Interviewer: The target is a periplasmic copper-binding protein from Pseudomonadota: MVKGEVKKIDEPAGKITMKHGPIKNLDMDEDGMTMVFRVQDPAMLKQVKVGDKVQFQAERATAGITVTKIEKQK

The starting antibody Fv, numbered sequentially along each chain, is: VH: EVQLVESGGGLVQPGRSLRLSCTASGFTFSDYIMDWVRQAPGKGLEWVAEIEKKSKNYHTEYAESVKGRFTISRDDSKSIVYLQMNSLRTEDTALYYCTRPKLSEERPGLPYGFGVWGKGTTVTVSS VL: DIQMTQSPSSVSASVGDRVTITCRASQSVIKFLNWYQQKPGKAPKLLIYKASNLQSGVPSRFSGSGSGTDFTLTISSLQPEDFASYFCQQELYEGITFGGGTKVEME

Designer: All structures and binding effects here are computed predictions, not measurements.

Interviewer: Claim: the VL Y93H variant is a better binder than the starting design. Agree or disagree?

Designer: Agree, it is predicted to bind better, and it becomes the parent sequence. Both rings at this CDR-L3 position rest against target M35, so the contacts don't explain the gain.

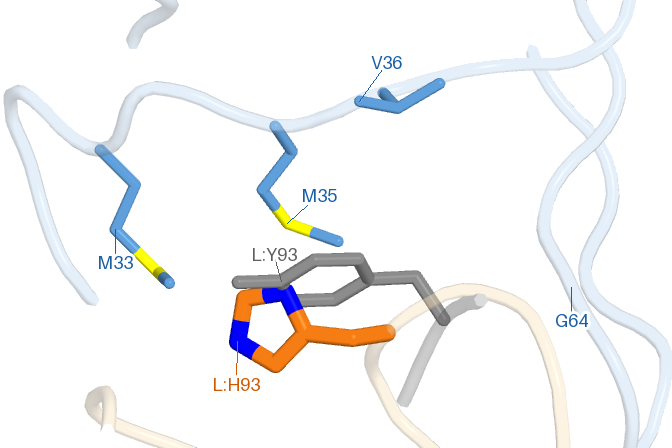
VL Y93H, with the old side chain gray, the new one orange, and target M33, M35, V36 and G64 blue. These views use one predicted model apiece and draw its polar contacts as dashes; the text counts only contacts that most of the models share.

Interviewer: Does VH R107T make the association less stable?

Designer: No, predicted stability is about the same, so the parent sequence stays. The CDR-H3 arginine forms a salt bridge with target D27, touches N25 and hydrogen-bonds to the K24 backbone. Threonine only hydrogen-bonds to D27, but new packing, including VH L110 against that aspartate, may compensate.

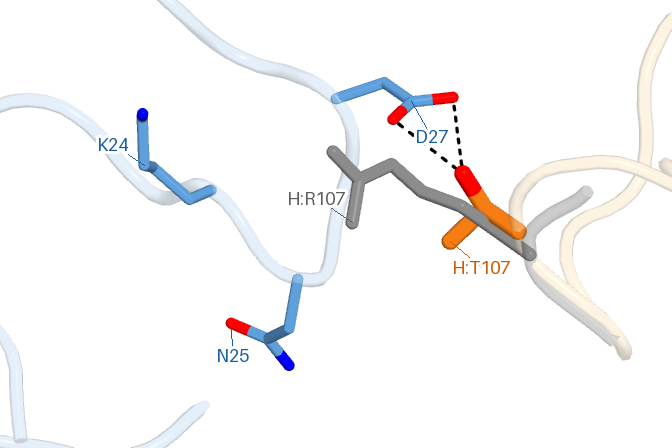
VH R107T beside target K24, N25 and D27.

Interviewer: True or false: VH Y112D binds less tightly than the parent sequence.

Designer: False; modelled binding is roughly equal, and the edit is dropped. This CDR-H3 tyrosine touches and hydrogen-bonds to target D27, while aspartate makes no lasting contact. The tyrosine's interactions therefore seem dispensable.

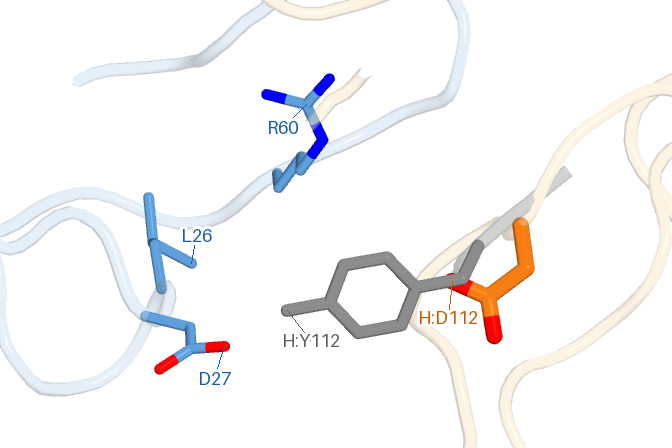
VH Y112D with target L26, D27 and R60.

Interviewer: Claim: VH K56N makes a better binder. Agree or disagree?

Designer: Disagree; the prediction is about equal, so lysine stays. In CDR-H2, a salt bridge to target E59 gives way to hydrogen bonds with E59 and Q40. Other residues gain contacts with target R38 and Q40 but lose some with T62, plausibly an even trade.

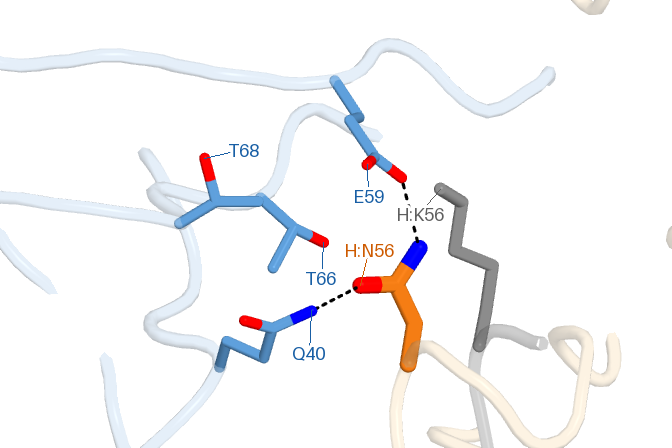
VH K56N near target Q40 and E59.

Interviewer: Does VL L92I make the association less stable?

Designer: No, computed stability is about the same, and leucine is retained. Both isomers touch target M28 and M35 from CDR-L3, with isoleucine exchanging M33 for I65. This hydrophobic patch appears to accept either shape.

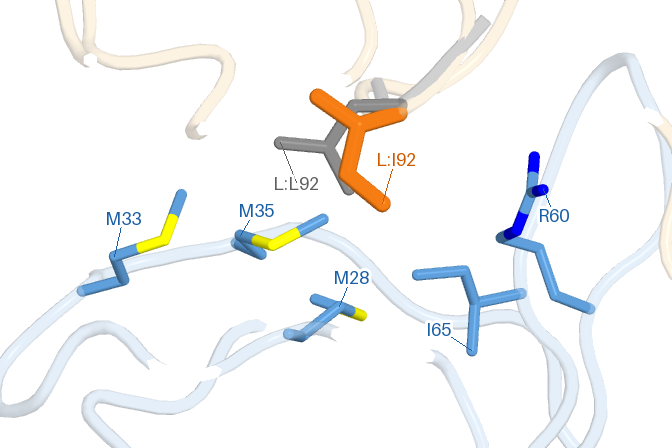
VL L92I among target M28, M33, M35 and I65.

Interviewer: True or false: VH I51T/Y112L binds less tightly.

Designer: False; it is predicted to bind more tightly and becomes the parent sequence. Neither residue at VH 51 in CDR-H2 holds a target contact, and leucine at 112 gives up tyrosine's contacts with target D27. Nearby, VH P101, L110 and P111 gain packing against target T62, D27 and R60 respectively, although some CDR-H1 and CDR-H2 contacts disappear. CDR-H3 may settle better, but neither edit can take the credit alone.

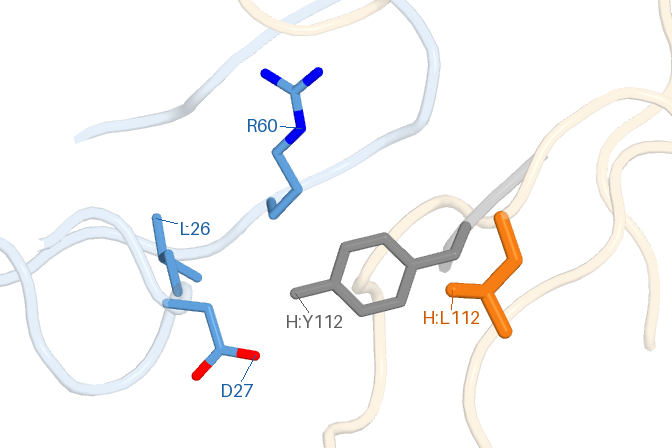
VH Y112L with target L26, D27 and R60.

Interviewer: Claim: VL I30L improves on the parent sequence. Agree or disagree?

Designer: Disagree; it is expected to bind worse, so isoleucine stays. Either CDR-L1 side chain meets target M28, E30 and M33. However, VL S28 loses its hydrogen bond to target E30, and VH L110 shifts from target D27 to R60. Isoleucine's branching may help position the loop.

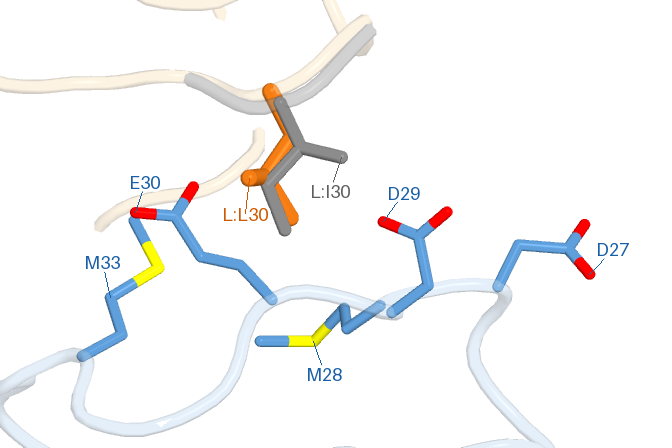
VL I30L against target M28, E30 and M33.

Interviewer: Does VH L110K make the association less stable?

Designer: Yes, the modelled association is less stable, and the edit is discarded. Leucine in CDR-H3 lies against target D27, whereas lysine only grazes R60, and VH R107 also loses its packing against D27. A positive charge near the target's arginine is probably a poor substitute for nonpolar contact.

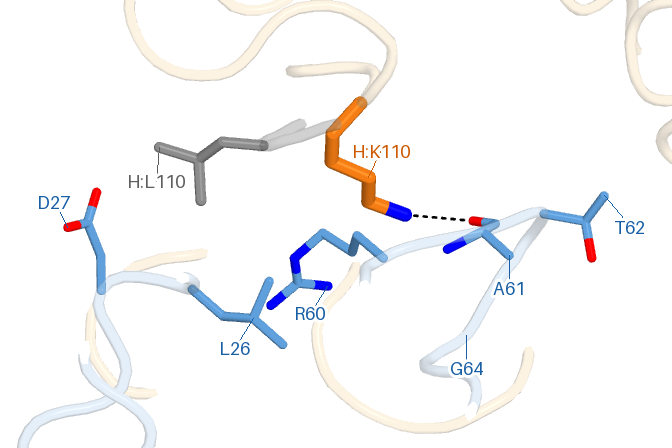
VH L110K near target L26, D27 and R60.

Interviewer: True or false: VH I33D/R107Y with VL E91D/E94I binds less tightly.

Designer: False; predicted binding is tighter, and all four edits enter the parent sequence. In CDR-H1, VH D33 rests against target A61, where isoleucine merely brushed T62. VH Y107 still lies against target D27, with a hydrogen bond replacing the salt bridge. VL D91 keeps its backbone hydrogen bond to target R60 and adds packing against T62. VL I94 gives up a salt bridge with target K15 but covers F37 as well as V36. Closer packing may outweigh the lost charge pairs, though this trial cannot separate the edits.

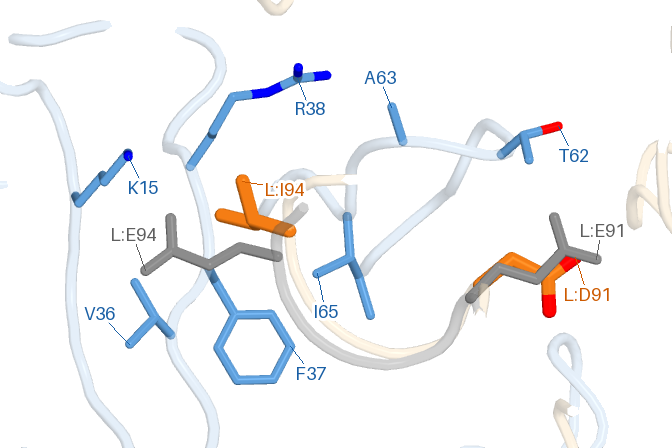
VL E91D/E94I with target K15, V36, F37 and T62.

Interviewer: Claim: VH E52V/P111D with VL F32N/H93D is a better binder. Agree or disagree?

Designer: Disagree; it is predicted to bind far worse, so the parent sequence stands. VH V52 loses the salt bridge to target R38, and VH D111 trades target T62 for R60. VL N32 only skims target M28, where phenylalanine covered D27 and M28. VL D93 gains hydrogen bonds to the target backbone at V36 and G64, but VL K50 loses its salt bridge with target D27. The losses apparently dominate, with no single edit identifiable as the cause.

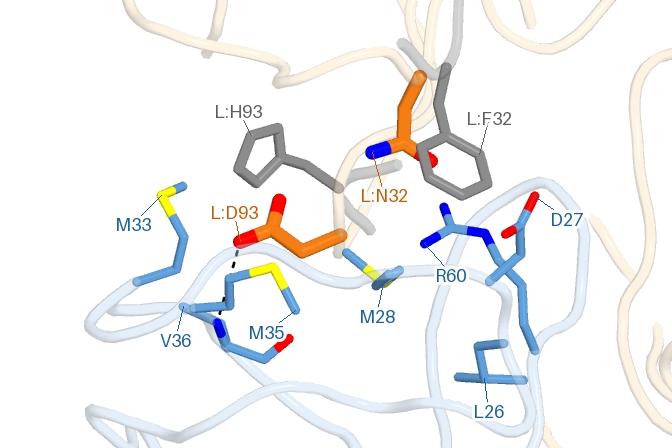
VL F32N/H93D with target D27, M28, M35 and V36.

Interviewer: Does the reversion VH Y107R make the association less stable?

Designer: Yes, computed stability falls, so tyrosine stays. Arginine recovers its salt bridge to target D27 and its hydrogen bond to the K24 backbone, yet contacts from VH D33, VH E50 and VL D91 to target A61 and T62 are lost. In this background, tyrosine may engage D27 while letting the other loops sit better.

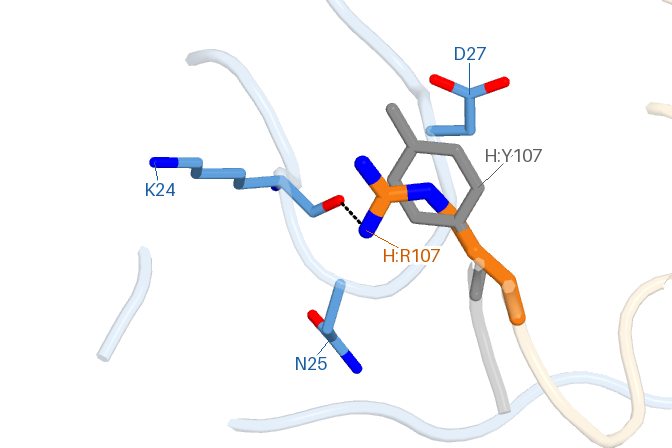
VH Y107R beside target K24, N25 and D27.

Interviewer: True or false: VH P101Q/Y107R/F114Q with VL H93R binds less tightly.

Designer: True, modelled binding is far weaker, and nothing carries forward. Here VH R107 has no stable hold on the target, so tyrosine's contact with D27 goes unreplaced. VH Q114 loses phenylalanine's packing against target T62, which VH 101 only grazes before and after. VL R93 gains firmer contact with target M35. A disrupted CDR-H3 is a plausible cause, though each edit's share is unknown.

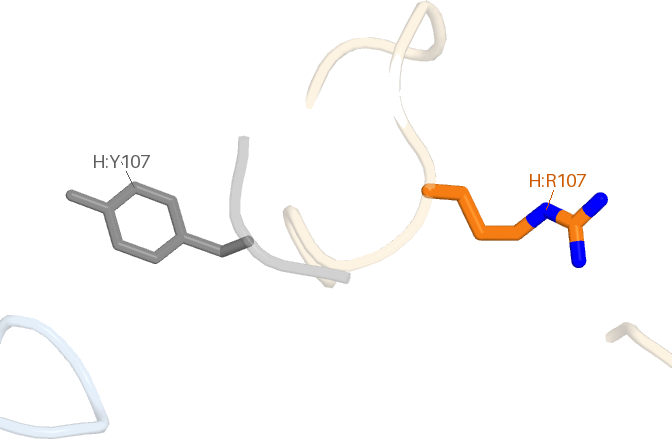
VH Y107R, with the old binder laid onto the new pose and no target residue close enough to draw.

Interviewer: Claim: VL I94T makes a better binder. Agree or disagree?

Designer: Disagree; predicted binding is worse, and isoleucine remains. Threonine hydrogen-bonds to the backbone of target V36 but gives up packing against V36 and F37. This strand seems to favor a larger, nonpolar partner.

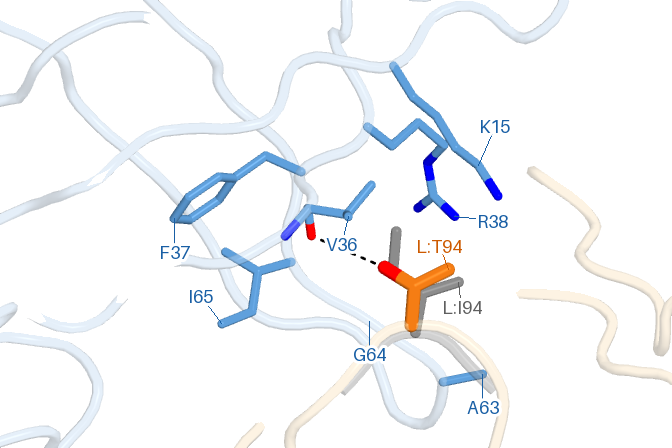
VL I94T near target V36, F37 and R38.

Interviewer: Does VH K56E/Y107E with VL I30W/D91S make the association less stable?

Designer: Yes, it is predicted to be far less stable and is set aside. In the parent sequence, VH K56 and VL D91 hydrogen-bond to target R60, VH Y107 engages target D27, and VL I30 fits against target M28, E30 and M33. The variant cannot be placed reliably, so its contacts are unknown. Repulsion from target D27 and E59, or crowding by tryptophan, are only possibilities.

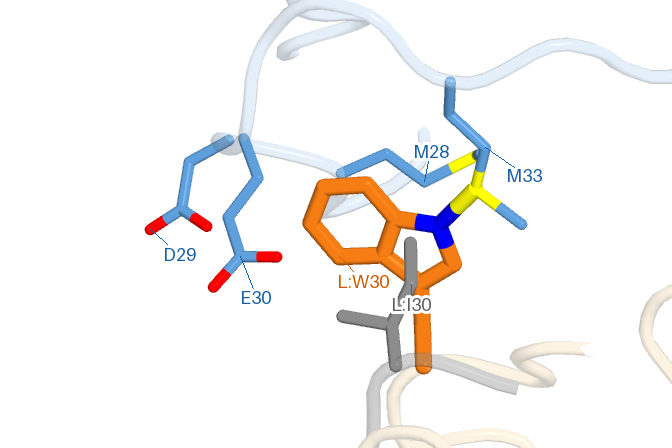
VL I30W with target M28, D29, E30 and M33.

Interviewer: True or false: VL S28T/I30L/D91K/L92I binds less tightly.

Designer: True, computed binding is far weaker, so the parent sequence is unchanged. VL T28 gains packing against target M33, and VL L30 keeps isoleucine's partners. VL I92 retains target M35 but loses M28, M33 and R60. VL K91 hydrogen-bonds to the target T62 backbone, yet puts a positive charge beside R60. Repulsion may contribute, but it isn't isolated, and I30L was already unfavorable alone.

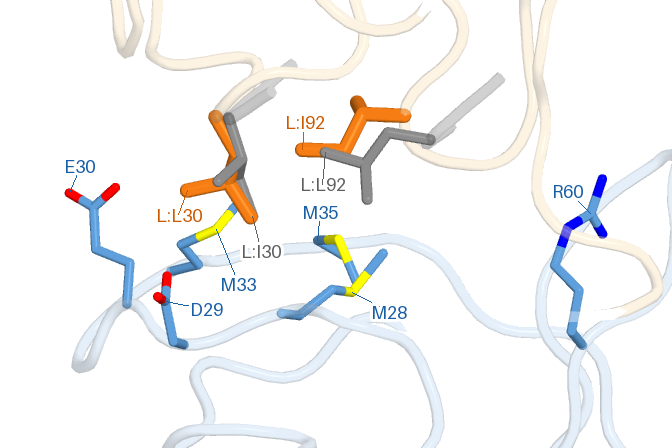
VL I30L/L92I among target M28, M33, M35 and R60.

Interviewer: Claim: VL G95E is a better binder. Agree or disagree?

Designer: Disagree; it is expected to bind worse, and glycine stays. This CDR-L3 glycine forms a backbone-to-backbone hydrogen bond with target A63, whereas glutamate makes no persistent contact. Such a close approach probably leaves little room for a side chain.

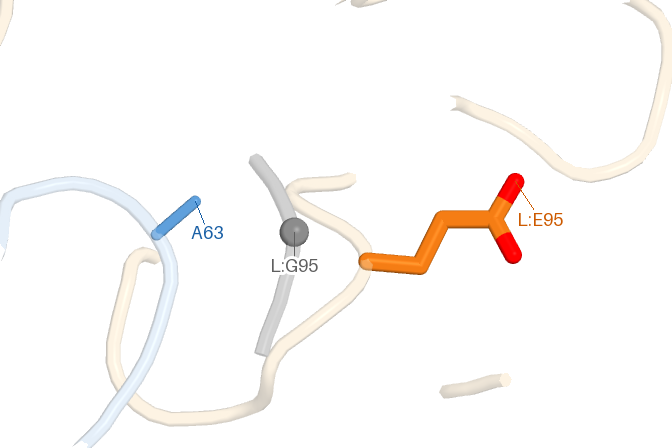
VL G95E beside target A63.

Interviewer: Which design is best overall?

Designer: The one carrying VH I33D/I51T/R107Y/Y112L and VL E91D/Y93H/E94I. It is predicted to bind far better than the start, with a confidently modelled interface: VH: EVQLVESGGGLVQPGRSLRLSCTASGFTFSDYDMDWVRQAPGKGLEWVAETEKKSKNYHTEYAESVKGRFTISRDDSKSIVYLQMNSLRTEDTALYYCTRPKLSEEYPGLPLGFGVWGKGTTVTVSS VL: DIQMTQSPSSVSASVGDRVTITCRASQSVIKFLNWYQQKPGKAPKLLIYKASNLQSGVPSRFSGSGSGTDFTLTISSLQPEDFASYFCQQDLHIGITFGGGTKVEME

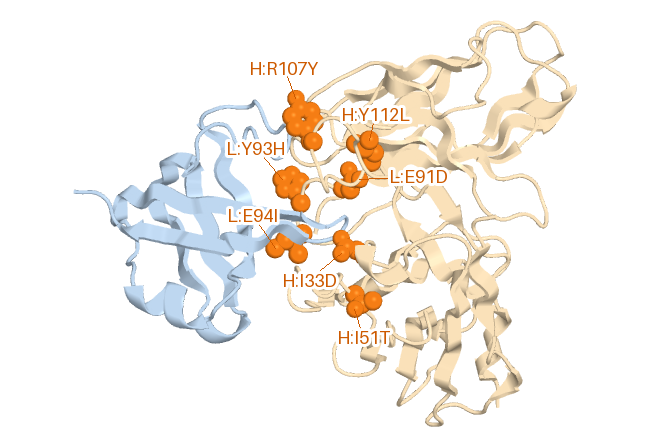
The final complex, with the target pale blue, the binder pale orange and side chains that differ from the start as orange spheres.

Interviewer: What does this target want from a binder?

Designer: The predictions favor nonpolar packing over target M28, M33 and M35, supplied by VL I30, F32 and L92, and over target V36 and F37, supplied by VL I94. Around target D27, they favor tyrosine at VH 107 and leucine at VH 110, alongside a salt bridge from VL K50. The target stretch from R60 to A63 is held by packing and backbone hydrogen bonds involving VH E50, VH P111, VL D91 and VL G95, while VH E52 and E61 pair with target R38. Several of these positions are never varied alone.

The predictions argue against lysine at VH 110, leucine at VL 30, threonine at VL 94 and glutamate at VL 95. Less specifically, they disfavor combinations that strip out interface aromatics or bring like charges together.